A phenylalanine, set in a helix among glutamines and a glutamate, marked this site on a DUF4258 domain-containing protein from Bacteroidota. Another helix offered a long hydrophobic face interrupted by glycines.

Target sequence: MTFLKRLKFYGFGFGLGLMIVYALFGTRSCVTPNEQKMQELVFQQFQLSEKAKCKLICLRKNEQLLKIELRHFEVNYDVSDVHKKPCGEYFIQPKKEFTSSYNYKLVMRDCDTITRIDDISITSSTTCTCQ

Starting binder, an 80-residue minibinder: SLRMMIETTRGYIGMLERAIVATRARIAEVRRLQEENRGASEEKRMELKRRLYRNHAFLERLQETLAMVRAILAALEAQQ

The binder's first helix followed the target's hydrophobic face, while its second reached from there to the target's Phe43 and Asp112. Every structure and binding outcome here was computed, and none was measured. Each variant was made from the incumbent, the best design so far, and all mutations were in the binder.

## Variant 1

S1E, T8Y and Y12I replaced Ser1 and Thr8, which grazed the target, and Tyr12, which lay against target Leu16, Gly17 and Ile20 and hydrogen-bonded to the Gly13 backbone. There was reason to expect neither stronger nor weaker binding, and the incumbent stayed. Ile12 made little contact, but Tyr8 took over the Gly13 bond, perhaps compensating.

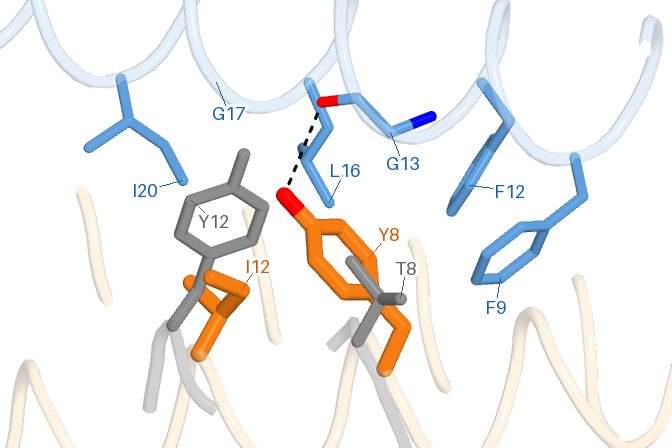
Y12I and T8Y near target Gly13, Leu16 and Ile20, with old side chains gray, new ones orange and target residues blue. Only one of the repeated predictions is pictured each time, with dashes for its possible hydrogen bonds; the discussion ignores those that don't recur across predictions.

## Variant 2

Y12F, R45Q and M68I altered the same tyrosine, a salt bridge to target Asp112 and a contact with target Met19. The computed call was strongly unfavorable. No reliable complex emerged, so the lost hydroxyl, lost charge and added branching could not be judged separately.

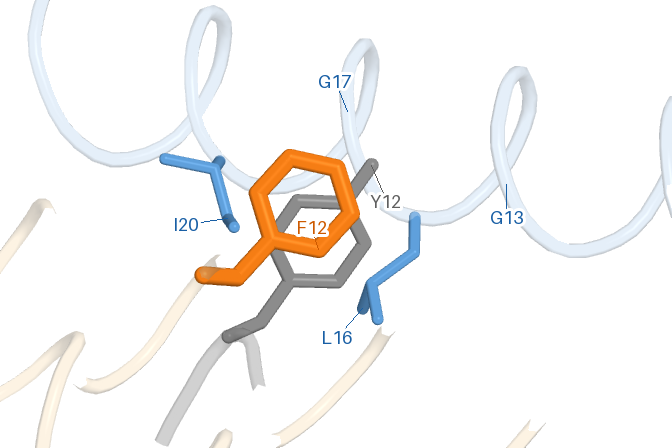
Y12F near target Gly13, Leu16, Gly17 and Ile20.

## Variant 3

Y53S removed a ring that rested on target Gln36, Gln39, Glu40 and Phe43 and hydrogen-bonded to Gln39. The mutant was classed as affinity-neutral in prediction and was not kept. Ser53 touched only Glu40; the contacts did not explain this tolerance.

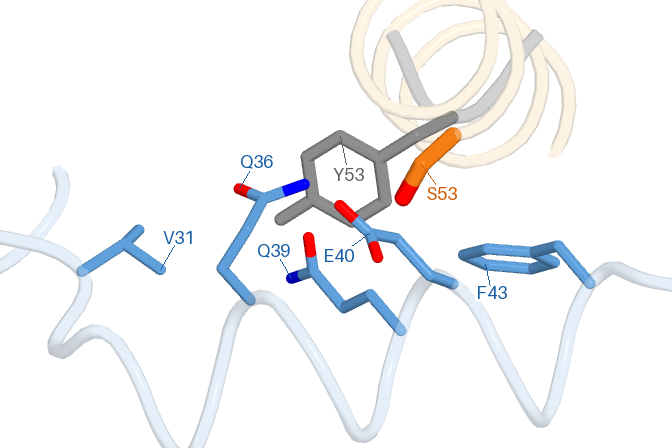
Y53S near target Gln36, Gln39, Glu40 and Phe43.

## Variant 4

H56N exchanged a histidine lying against target Phe43. It was predicted to enhance affinity and became the incumbent. Asn56 touched the same ring, so the smaller amide may simply have fitted better, though no new contact showed why.

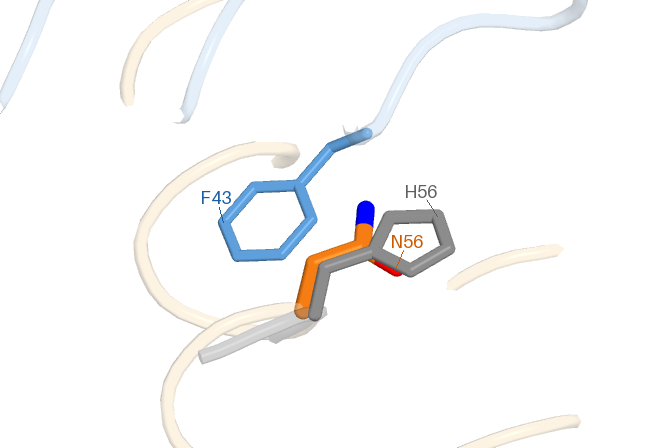
H56N beside target Phe43.

## Variant 5

M5Y, T8E and R61L changed Met5, on target Phe12; the lightly engaged Thr8; and Arg61, which contacted target Leu24 and bonded to its backbone. The modelled reading was a large loss in affinity. The binder could not be placed with confidence. Leucine cannot supply arginine's side-chain hydrogen bond, although any of the mutations might have been responsible.

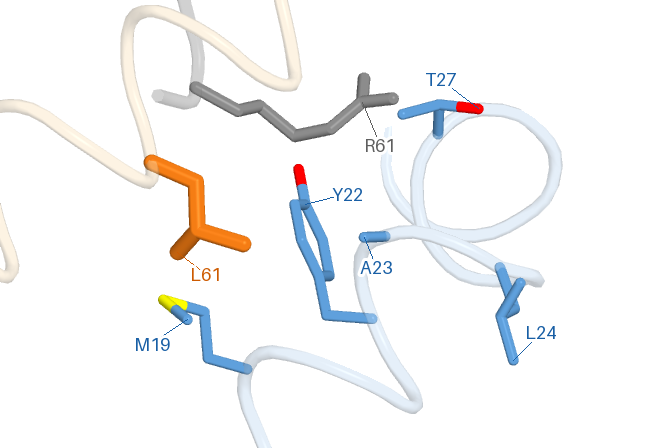
R61L near target Ala23, Leu24 and Thr27.

## Variant 6

Y53W, L62N and E64T replaced Tyr53 on the Phe43 helix, Leu62 on target Leu24, and Glu64, which brushed target Arg71. Predicted affinity declined sharply. Trp53 kept the tyrosine's contacts and added target Arg28, but Asn62 shifted to Ala23, and the binder's backbone bonds to Gly13 and Leu24 vanished. A polar group may have unsettled the hydrophobic seam.

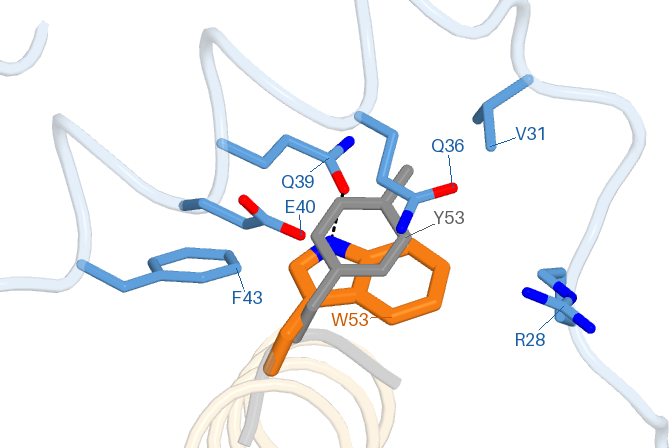
Y53W near target Arg28, Gln39, Glu40 and Phe43.

## Variant 7

R38K, Y53R and L62A changed Arg38, which skimmed target Thr113, and again Tyr53 and Leu62. Much weaker binding was to be expected. Arg53 formed a salt bridge with target Glu40 but left Phe43, while Ala62 scarcely reached Leu24. The new ion pair apparently could not offset the lost packing.

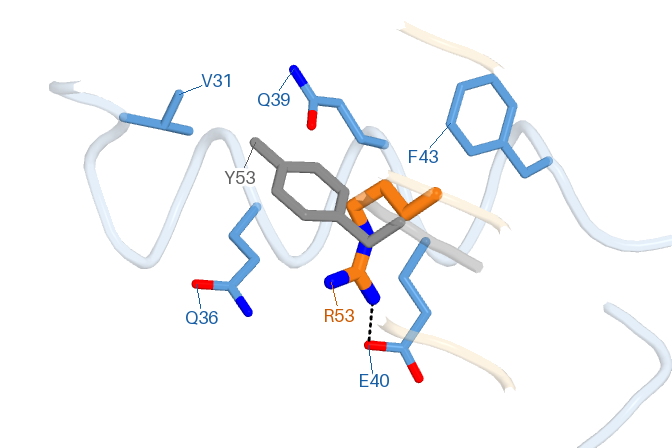
Y53R near target Gln36, Glu40 and Phe43.

## Variant 8

L33Q, E47R and L52F replaced three residues with no lasting target contact. The predicted effect was strongly favorable, and this variant became the incumbent. Gln33 and Arg47 stayed clear of the target, while Phe52 settled against its Phe43 and Gln44. Binder Lys49 gained hydrogen bonds to target Gln44 and the Asp112 backbone and escaped the like charge of Lys37, though binder Arg31 lost its bond to Phe43. Aromatic packing was a plausible cause, but L52F was never tested alone.

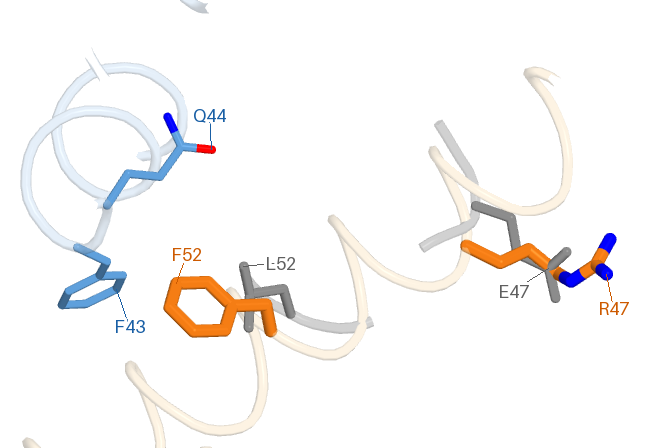
L52F and E47R, with target Phe43 and Gln44.

## Variant 9

Y12L, L16I and I72L changed Tyr12, now bonded to the backbones of both target Gly13 and Gly17, and binder Leu16 and Ile72, which touched the hydrophobic face lightly. The prediction was an affinity-reducing mutant. Leu12 still met target Leu16 and Ile20 but made neither bond. Although Leu72 reached target Phe12, binder Thr9, Met68 and Val69 lost their packing, suggesting a looser fit.

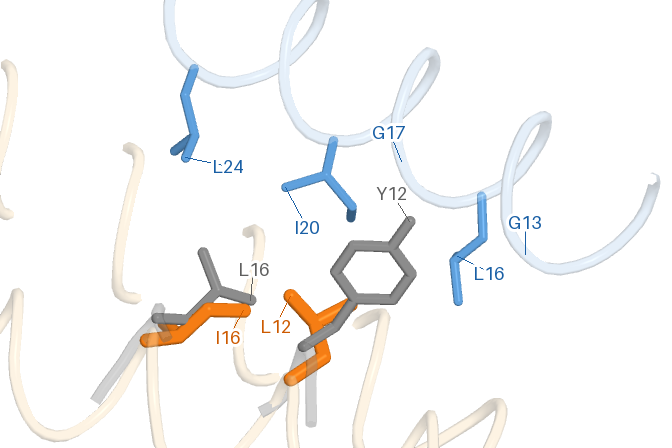
Y12L and L16I near target Gly13, Gly17, Ile20 and Leu24.

## Variant 10

T9K, Y12T and N56F altered Thr9, on target Leu16, along with Tyr12 and Asn56, on the glycines and Phe43 respectively. They were predicted to reduce affinity greatly. No dependable binding arrangement was found. A charge beside the hydrophobic face and the missing tyrosine were both plausible liabilities.

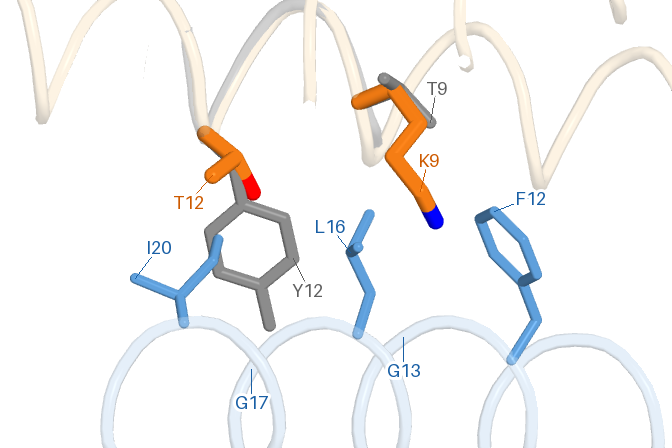
Y12T and T9K, laid onto the earlier design's pose, near target Phe12, Gly13 and Leu16.

## Variant 11

L62Q alone replaced the leucine packed against target Leu24. The models pointed to a large loss in affinity. Gln62 made only glancing contact. Together with the asparagine and alanine variants, this suggested that the position needed both bulk and nonpolar character.

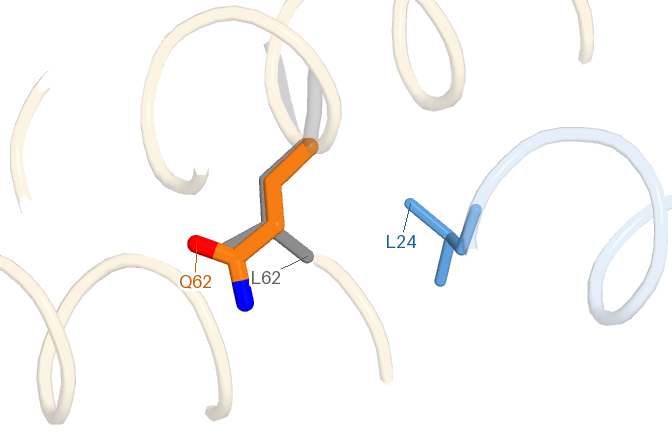
L62Q beside target Leu24.

## Variant 12

T9W, Y12W and Y53T changed two residues on target Leu16 and the tyrosine on the Phe43 helix. Computed affinity declined. Trp9 spread across target Phe12, Leu16 and Met19, but Trp12 lacked the glycine bonds and Thr53 the Gln39 bond. Binder Lys49 and Phe52 also lost target Gln44. Added bulk seemingly did not make up for these interactions.

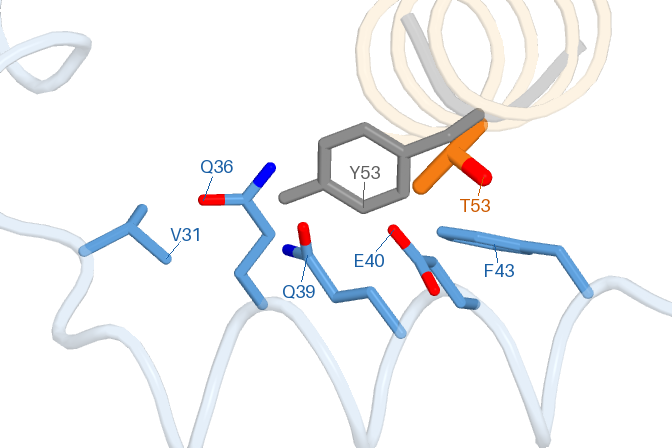
Y53T near target Gln39, Glu40 and Phe43.

## Variant 13

L16A, K49R and E60Q replaced the marginal binder Leu16; Lys49, which engaged target Gln44, Asp110 and Asp112; and Glu60, which touched target Phe43 and paired with Arg71. There were grounds to expect weaker binding. Arg49 kept the lysine's partners and added target Glu40, but approached the positive Lys37. That repulsion, or Gln60's loss of the salt bridge, may have contributed.

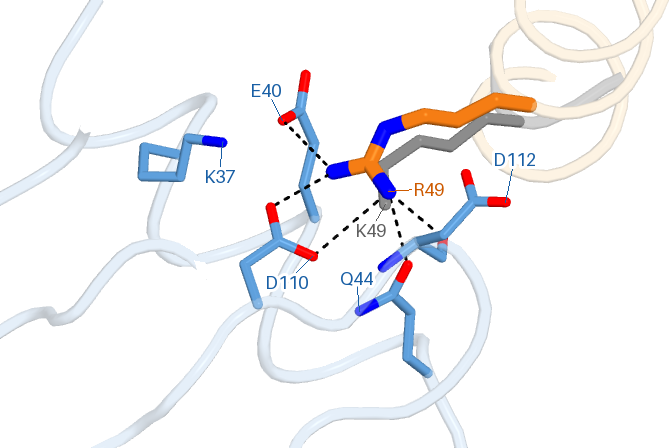
K49R near target Lys37, Glu40, Gln44, Asp110 and Asp112.

## Variant 14

T9Y alone enlarged the threonine on target Leu16. The computed verdict was strongly unfavorable. No trustworthy complex resulted. Size alone was an incomplete explanation, since tryptophan had fitted here, albeit alongside other mutations.

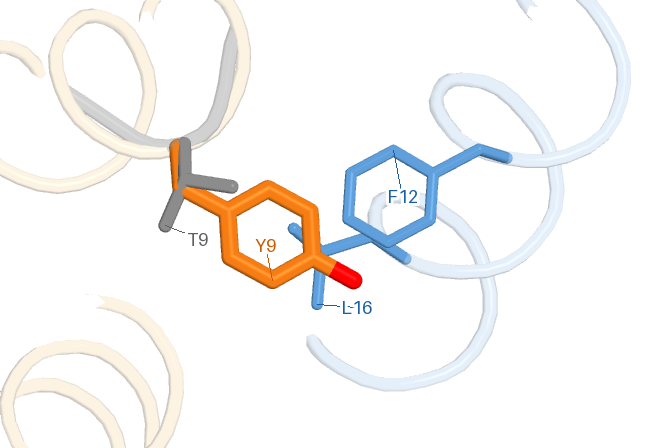
T9Y, laid onto the earlier design's pose, near target Phe12 and Leu16.

## Variant 15

R54E reversed the charge of a residue with no persistent target contact. It was classified as affinity-neutral in the models and was not carried forward. Glu54 also stayed clear of the target, which probably explained the indifference.

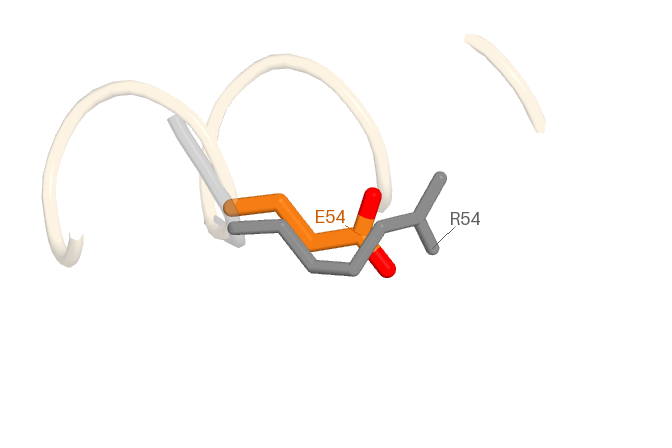
R54E, with no target residue close enough to be drawn.

## Variant 16

Y53Q put an amide in place of the ring spanning target Gln36 to Phe43. It was predicted to reduce affinity markedly. Gln53 touched Glu40 and Phe43 and bonded to the Glu40 backbone, but lost Gln36 and Gln39, while binder Lys49 lost its bond to target Gln44. Serine had been tolerated earlier, so the tyrosine may have mattered more once Phe52 and Asn56 flanked it.

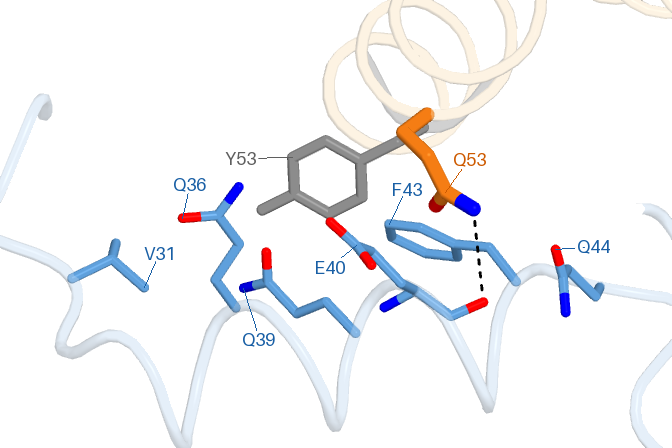
Y53Q near target Gln39, Glu40, Phe43 and Gln44.

## Variant 17

Y53V substituted a short, branched side chain for the same ring. The prediction was a probable loss in affinity. Val53 touched target Gln39, Glu40 and Phe43 without hydrogen bonding. Binder Phe52 left target Gln44 and binder Lys49 neared Lys37, again suggesting that the tyrosine helped position its neighbors.

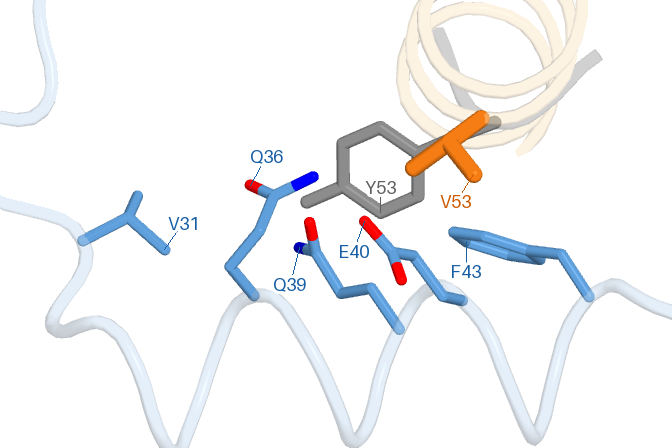
Y53V near target Gln39, Glu40 and Phe43.

## What the predictions favored

Variant 8 was the best overall, carrying L33Q, E47R, L52F and H56N. Its modelled interface was confident, and its predicted binding far better than the starting design's.

Final sequence: SLRMMIETTRGYIGMLERAIVATRARIAEVRRQQEENRGASEEKRMRLKRRFYRNNAFLERLQETLAMVRAILAALEAQQ

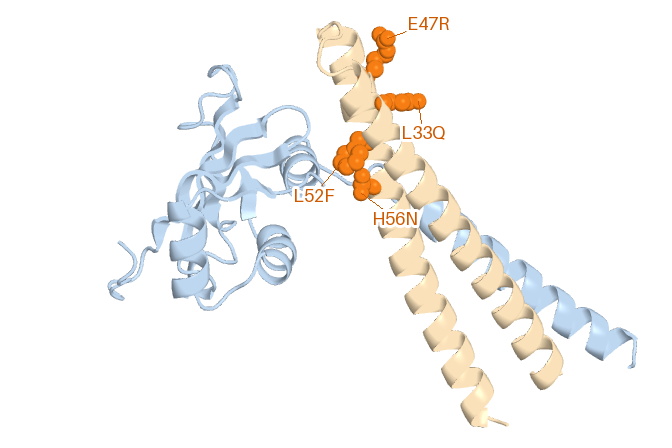
The final complex, target pale blue and binder pale orange, with side chains differing from the start as orange spheres.

Around target Phe43, the predictions favored aromatic binder residues, Phe52 and Tyr53, beside a small amide at 56. Complementary charges bordered this patch: binder Arg45 and Lys49 faced target Asp112 and Asp110, and binder Glu60 faced Arg71. Along the hydrophobic helix, they favored a sizeable nonpolar residue at binder position 62, threonine over tyrosine at 9, and a tyrosine able to bond to the backbone at the target's glycines, though Tyr12 was never changed alone.

The predictions argued against polar or tiny residues opposite target Leu24, against replacing Tyr53 once its neighbors were in place and, more tentatively, against positive charge near target Lys37.